Reshaping a nanobody against a bacterial tetraphosphatase

A lysine juts from a helix of the target, bis(5'-nucleosyl)-tetraphosphatase (asymmetrical) from Acholeplasmataceae. The starting nanobody meets it with a pair of glutamates and lays leucines against the isoleucines nearby.

Target sequence: MVKEVSAGAIVYKKVNDQYLYLLVQQKNGDHFSFPKGHVEKNESIIDAAHREVYEETGIMFEERSSKVEVNTYLMQNGIYKDVYYFLGEASNSVVRKQDSEIKVAGWYTKDQVFKYLTYDNDKIIFIKLAGSLEK

Starting nanobody: EVQLVESGGRLVRTGGSLRLSCAASGSVSRIELMGWFRQAPGKEREVVALIVTENDLTWHADFVKGRFTISRDNAKNTVYLQMNSLKPEDTAVYYCAAELAGVPGLYWGQGTQVTVSS

A model of the two together, with the target as the first chain:
Amino acid sequence: MVKEVSAGAIVYKKVNDQYLYLLVQQKNGDHFSFPKGHVEKNESIIDAAHREVYEETGIMFEERSSKVEVNTYLMQNGIYKDVYYFLGEASNSVVRKQDSEIKVAGWYTKDQVFKYLTYDNDKIIFIKLAGSLEK
Amino acid sequence: EVQLVESGGRLVRTGGSLRLSCAASGSVSRIELMGWFRQAPGKEREVVALIVTENDLTWHADFVKGRFTISRDNAKNTVYLQMNSLKPEDTAVYYCAAELAGVPGLYWGQGTQVTVSS
């Protein structure tokens, strides 16, 4: 039984033949992750992904793949949480982070993503969803 | 619903090489990703290398790049870790892991000990 749902995206851009990926670091947790947040009542999962990425970073994106990945885990309070991740290309480049919640938001290379992502499950999601971009 | 069995871990001298193997059985068609993790005494488990089964896309941690190579034999449902230029800090228990479609979390093997002596 899954009770909580969050949505976010792996957002990339291509600059001079190099791919860069959007990561955030939360103020309170100090962990690096992809931008994401809770899906609100009467909000679709994809709309939540667009909203949360924009709220946290000021970045808009267009989906370039029908692929979606879901990370499901059990929270400390005994409630299951699904986090849906989409893959999208950024429509704009200038990050305007949400200062109240975000310590760092920026663009990182593939190697930096693997280095900075705190959780192994996020690294797995990254390779599965975005790994083919830089073949 | 998969079983993973690692083999190949042993004592080796600095500068030496080893090849680890991980044979998968059970619901192997559902495996979407396999990888190698390691845990040294007193340290947290860390990812070493990953391979996506659909297209054999690989990733290697920076601390092993140029020295370790993950590969897979689809016909045998086996993933390998070729370990070259071994250093004492590579001493750890190496674990094979797999992610199955639709199943949260990772399946783990029992681990194989690699010890690199000075």
């Amino acid at each position: 039984m899954v009770k909580e749902v969050s949505a976010g995206a792996i957002v990339y851009k291509k600059v001079n033949d190099q791919y860069l990926y959007l990561l955030v670091q939360q103020k309170n947790g100090d962990h690096f992750s992809f931008p994401k947040g809770h899906v609100e009542k009467n909000e679709s999962i994809i709309d939540a992904a667009h909203r949360e990425v924009y709220e946290e970073t000021g970045i808009m994106f267009e989906e370039r793949s029908s692929k979606v990945e879901v990370n499901t885990y059990l929270m400390q309070n005994g409630i299951y949480k699904d986090v849906y991740y989409f893959l999208g290309e950024a429509s704009n480049s200038v990050v305007r982070k949400q200062d109240s919640e975000i310590k760092v938001a920026g663009w990182y290379t593939k190697d930096q993503v693997f280095k900075y992502l705190t959780y192994d499950n996020d690294k797995i999601i990254f390779i599965k969803l975005a790994g083919s971009l830089e073949k | 619903e998969v079983q993973l069995v690692e083999s190949g871990g042993r004592l080796v001298r600095t500068g030496g090489s080893l090849r680890l193997s991980c044979a998968a059985s059970g619901s192997v068609s559902r495996i979407e990703l396999m990888g190698w993790f390691r845990q040294a005494p007193g340290k947290e488990r860390e990812v070493v290398a990953l391979i996506v089964t659909e297209n054999d896309l690989t990733w290697h941690a920076d601390f092993v790049k140029g020295r370790f190579t993950i590969s897979r034999d689809n016909a045998k449902n086996t993933v390998y870790l070729q370990m070259n230029s071994l250093k004492p800090e590579d001493t750890a228990v190496y674990y094979c892991a797999a992610e199955l479609a639709g199943v949260p979390g990772l399946y783990w093997g029992q681990g194989t000990q690699v010890t690199v002596s000075s």

Nothing here is measured in a lab: structures and outcomes alike are computed. Numbering runs sequentially along each chain, not by an antibody convention.

The binder's Glu99, in the CDR3 loop, forms a salt bridge with the target's Lys128. Does changing glutamate 99 to aspartate sacrifice binding strength? No, predicted strength is preserved, and the start remains the running best. The shorter acid touches the target's Ile124 and keeps the bridge, which probably explains the tie.

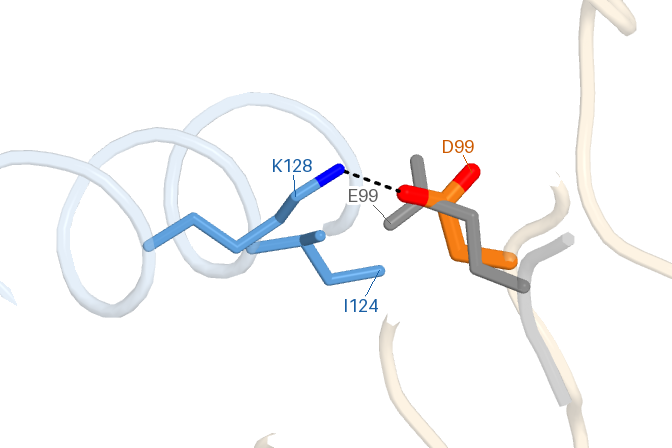
Glutamate 99 to aspartate, with the old side chain gray, the new one orange, and the target's Ile124 and Lys128 blue. These views use one predicted model apiece and draw its polar contacts as dashes; the text goes by what most predictions agree on, which may be fewer bonds.

Ala101, also in CDR3, has no lasting contact with the target. Would changing alanine 101 to arginine give a better binder? No, an equivalent one is predicted, so the running best stands. Arginine finds no steady partner either, and its charge seems to go unused.

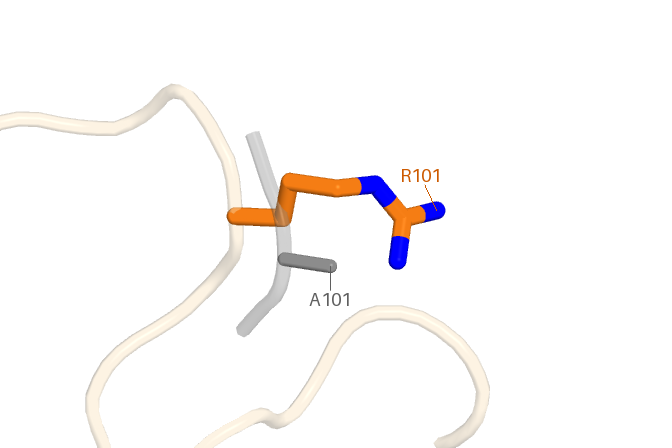
Alanine 101 to arginine, with no target residue near enough to draw.

The next round combines glutamate 99 to aspartate, leucine 100 to valine and alanine 101 to arginine. Of these CDR3 residues, only Glu99 steadily touches the target, at Lys128. Will the target be bound less tightly? No, more tightly in the prediction, and all three replacements carry forward. Asp99 keeps the bridge and the others gain no partner, so contacts don't explain the improvement. It could come from Val100 or from the combination.

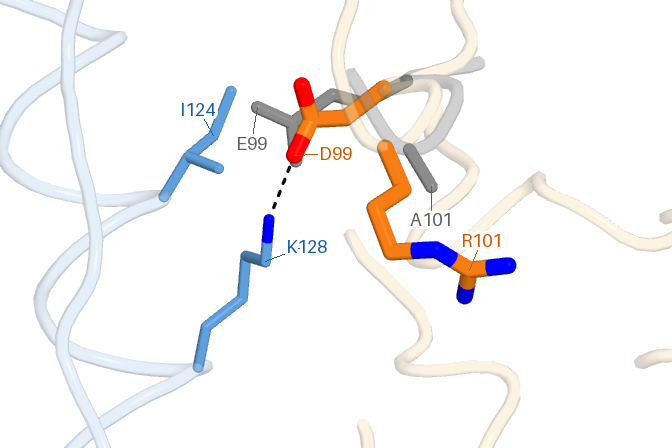
Glutamate 99 to aspartate and alanine 101 to arginine, with the target's Ile124 and Lys128.

In CDR1, Glu32 bridges to the target's Lys128 but sits near its like-charged Glu69, while the binder's Leu33 rests on the target's Ile124. Is it true that changing glutamate 32 to valine and leucine 33 to valine leaves binding about equal? No, the variant is predicted to bind better and becomes the running best. Val32 still touches the target's Lys128, Val33 meets its Ile124, Ile127 and Lys128, and the binder's Trp59 gains a hydrogen bond to the target's Asp111. Less repulsion and a snugger fit may both contribute.

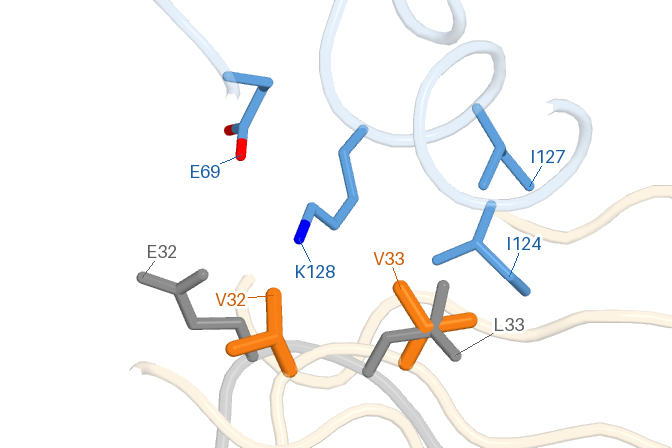
Glutamate 32 to valine and leucine 33 to valine, with the target's Glu69, Ile124, Ile127 and Lys128.

Leu106 in CDR3 lies against the target's Ile124. Would binding suffer on changing leucine 106 to asparagine? Yes, predicted binding suffers badly, and the leucine stays. No reliable bound arrangement emerges, plausibly because a polar amide is a poor cover for isoleucine.

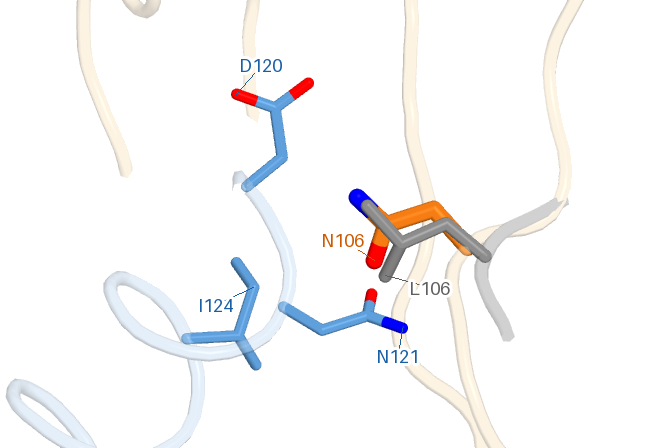
Leucine 106 to asparagine, laid onto the earlier pose beside the target's Asp120, Asn121 and Ile124.

The binder's Val33 touches the target's Ile124, Ile127 and Lys128, while Asn55 in CDR2 grazes the target's Ser132. Does changing valine 33 to leucine and asparagine 55 to aspartate sacrifice strength? Yes, much predicted strength is lost, and neither is kept. Leu33 misses the target's Ile127, Asp55 has no steady partner, the binder's Val32 and Val52 lose contacts, and its Trp59 trades the hydrogen bond for contact with that isoleucine. The longer leucine may unsettle its neighbours, though the new charge could also matter.

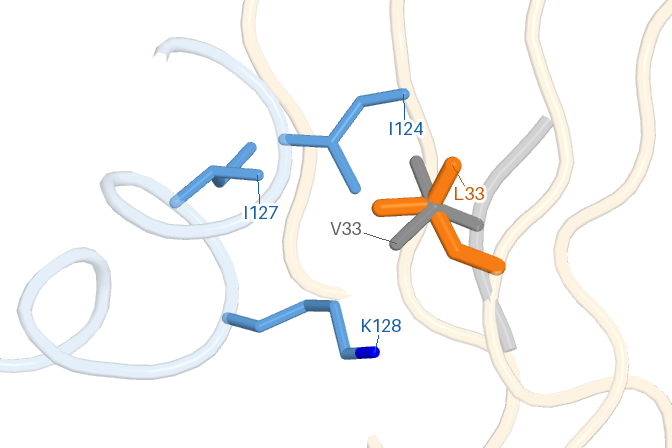
Valine 33 to leucine, with the target's Ile124, Ile127 and Lys128.

In CDR2, Leu50 covers the target's Phe114, Ile124 and Ile127, and Thr58 brushes the target's Lys135. The binder's Asp99 now meets the target's Ile124 as well as Lys128. Would leucine 50 to proline, threonine 58 to asparagine and aspartate 99 to serine give a better binder? No, a far worse one is predicted, and all are dropped. The variant cannot be placed with confidence. Proline may distort the backbone and serine cannot form the salt bridge, but the effects are inseparable here.

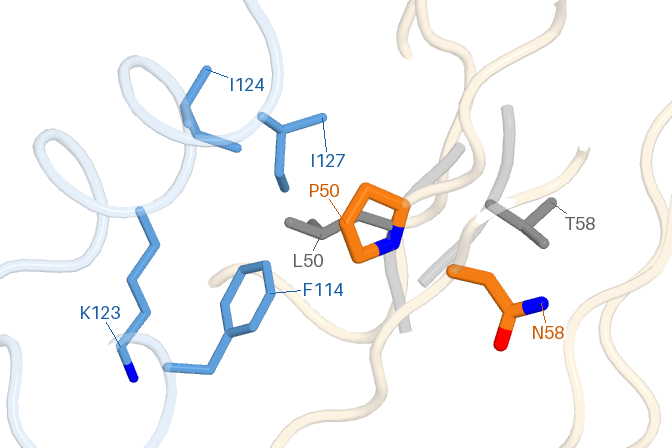
Leucine 50 to proline and threonine 58 to asparagine, with the target's Phe114, Lys123, Ile124 and Ile127.

Leu57 in CDR2 lies over the target's Gly131, and the binder's Val33 still sits against the helix. Will the target be bound less tightly after changing valine 33 to leucine and leucine 57 to glutamate? Yes, far less tightly by the computation, so the running best holds. No trustworthy complex results. Extra bulk at 33, a charge replacing a greasy contact, or both could be responsible.

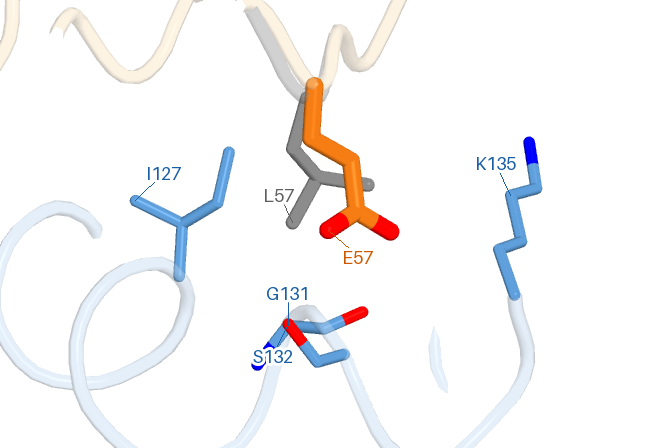
Leucine 57 to glutamate, laid onto the earlier pose beside the target's Ile127, Gly131, Ser132 and Lys135.

Another round changes only valine 33 to asparagine, where the binder meets the target's Ile124, Ile127 and Lys128. True or false: the variant and the running best bind about equally? False, the variant is predicted to bind better, and it takes over. Asn33 only skims the target's Ile124 and Lys128, and the nanobody shifts. Its Val47 and Trp59 reach the target's Ile127, and its Asp62 bridges to the target's Lys110, while its Val32, Val47 and Val52 give up earlier contacts. The gain seems to come from this reseating more than from the amide's own contacts.

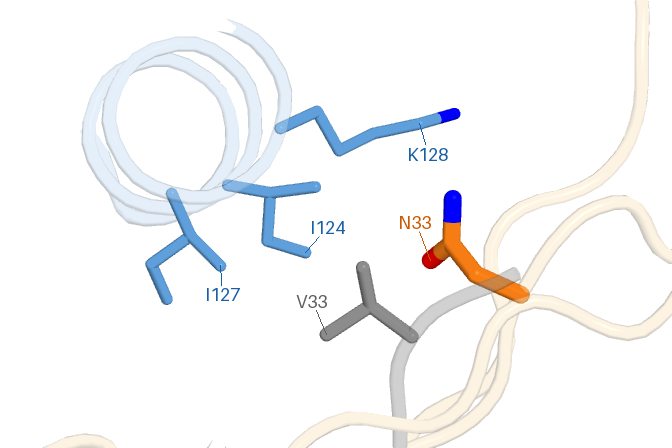
Valine 33 to asparagine, with the target's Ile124, Ile127 and Lys128.

Gly105 in CDR3 lightly touches the target's Thr72 and Asn121. Would binding suffer on changing glycine 105 to threonine? Yes, modelled binding suffers greatly, and glycine remains. The nanobody finds no clear seat, perhaps because the loop needs glycine's small size or backbone freedom.

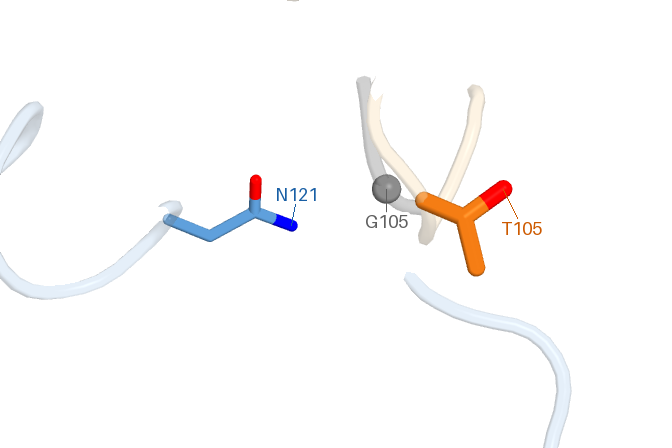
Glycine 105 to threonine, with the target's Asn121.

The binder's Asn33 skims the helix, and its Leu50 presses on the target's Ile124 and Ile127. Does changing asparagine 33 to glutamate and leucine 50 to isoleucine sacrifice strength? Yes, the predicted loss is large, and both are discarded. The complex is too uncertain to read. Glutamate may be too long or costly to bury, and isoleucine's earlier branch may fit poorly.

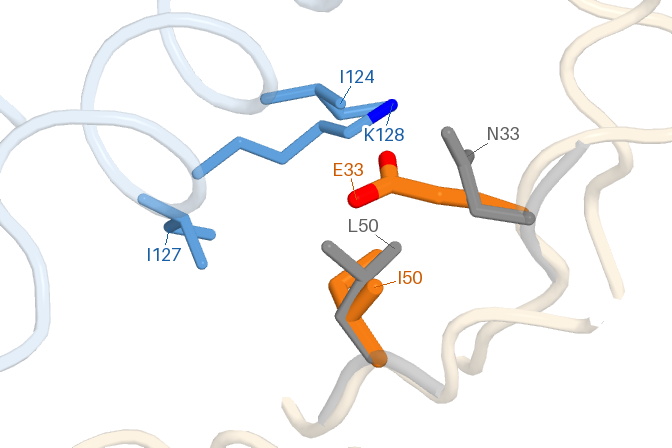
Asparagine 33 to glutamate and leucine 50 to isoleucine, laid onto the earlier pose beside the target's Ile124, Ile127 and Lys128.

With the binder's Asn33 just reaching the target's Ile124 and Lys128, would asparagine 33 to leucine alone give a better binder? No, a much worse one is expected, so asparagine stays. There are no dependable contacts to inspect, but leucine now bears the loss by itself, suggesting that size matters more here than greasiness.

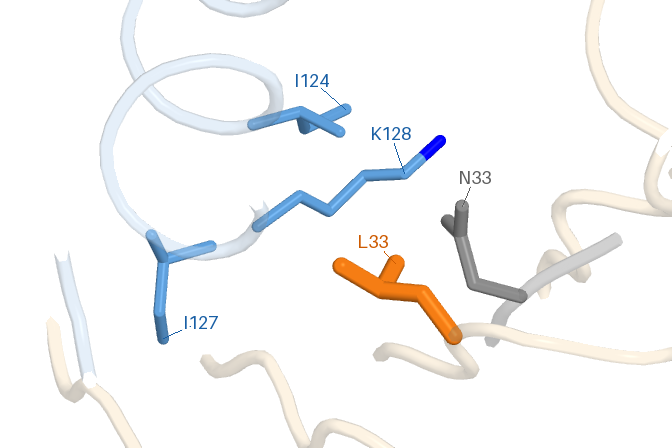
Asparagine 33 to leucine, with the target's Ile124, Ile127 and Lys128.

Trp59 in CDR2 spans the target's Phe114 and Ile127, while the binder's Gly105 sits by the target's Thr72 and Asn121. Will the target be bound less tightly after changing tryptophan 59 to leucine and glycine 105 to histidine? Yes, the predicted grip is far looser, and neither carries forward. No convincing arrangement appears. Losing the broad ring and crowding the loop are both plausible causes.

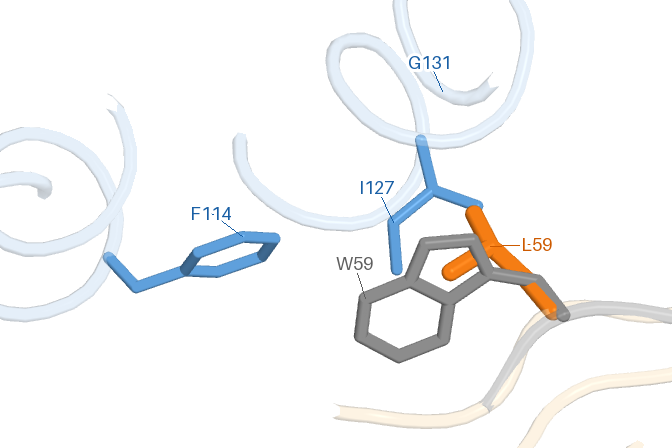
Tryptophan 59 to leucine, laid onto the earlier pose beside the target's Phe114, Ile127 and Gly131.

Changing the binder's glycine 105 to alanine adds just a methyl group where it grazes the target's Thr72 and Asn121. Is it true that binding stays about equal? No, the variant is predicted to bind far worse and is set aside. Its placement is unresolved, but together with the threonine result, this suggests little tolerance for a side chain here.

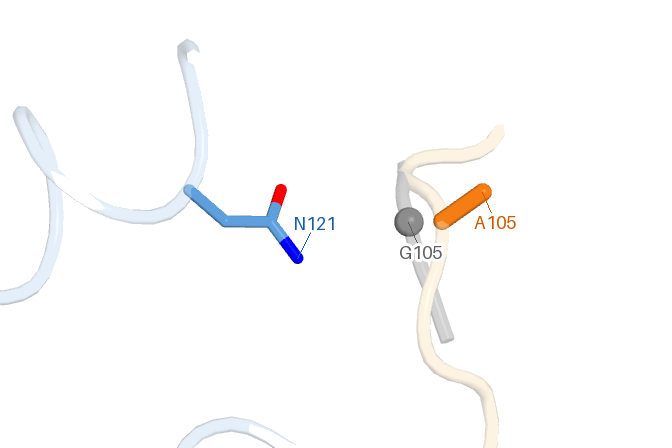
Glycine 105 to alanine, laid onto the earlier pose beside the target's Asn121.

In CDR3, Gly102 brushes the target's Thr72 and Tyr80, and Leu106 rests on the target's Asn121 and Ile124. Would binding suffer on changing glycine 102 to alanine and leucine 106 to tyrosine? Yes, computed binding suffers severely, and the running best is unchanged. With no settled complex, the cause is a guess: tyrosine may be too large, or alanine may restrict the loop.

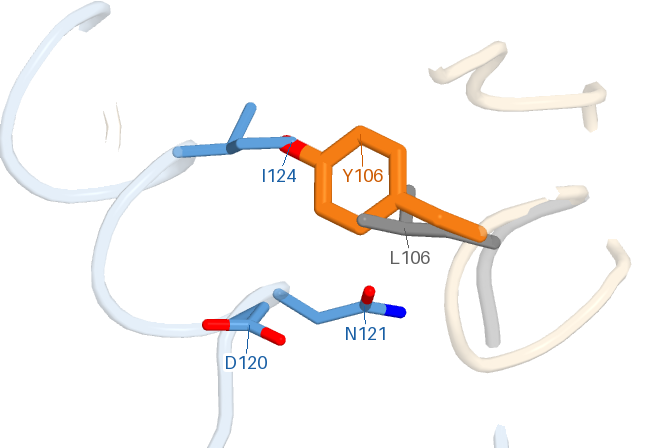
Leucine 106 to tyrosine, laid onto the earlier pose beside the target's Asp120, Asn121 and Ile124.

The best design overall carries Val32, Asn33, Asp99, Val100 and Arg101. It is predicted to bind far better than the start, with a confidently modelled interface.

Final nanobody: EVQLVESGGRLVRTGGSLRLSCAASGSVSRIVNMGWFRQAPGKEREVVALIVTENDLTWHADFVKGRFTISRDNAKNTVYLQMNSLKPEDTAVYYCAADVRGVPGLYWGQGTQVTVSS

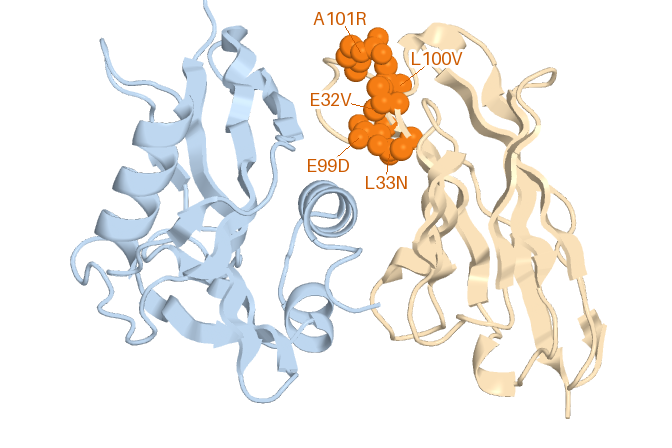
The final complex, with the target pale blue, the binder pale orange and side chains that differ from the start as orange spheres.

The predictions favor a hydrophobic cover for the target's Phe114, Ile124 and Ile127, supplied by the binder's Val47, Leu50, Trp59 and Leu106. The binder's Pro104 lies on the target's strand residues Thr72, Tyr73, Leu74 and Tyr80. The framework contributes too: Phe37 and Trp108 rest on the target's Asp120, Arg45 forms a salt bridge with it, and Asp62 pairs with the target's Lys110.

Within the binder, the predictions also favor a compact residue at 33, asparagine ahead of valine, and glycine at 105, while either acid serves at 99. They argue against leucine at 33, asparagine at 106 and even a methyl group at 105. Replacements at 50, 57 and 59 fare poorly as well, though each appears only alongside other changes.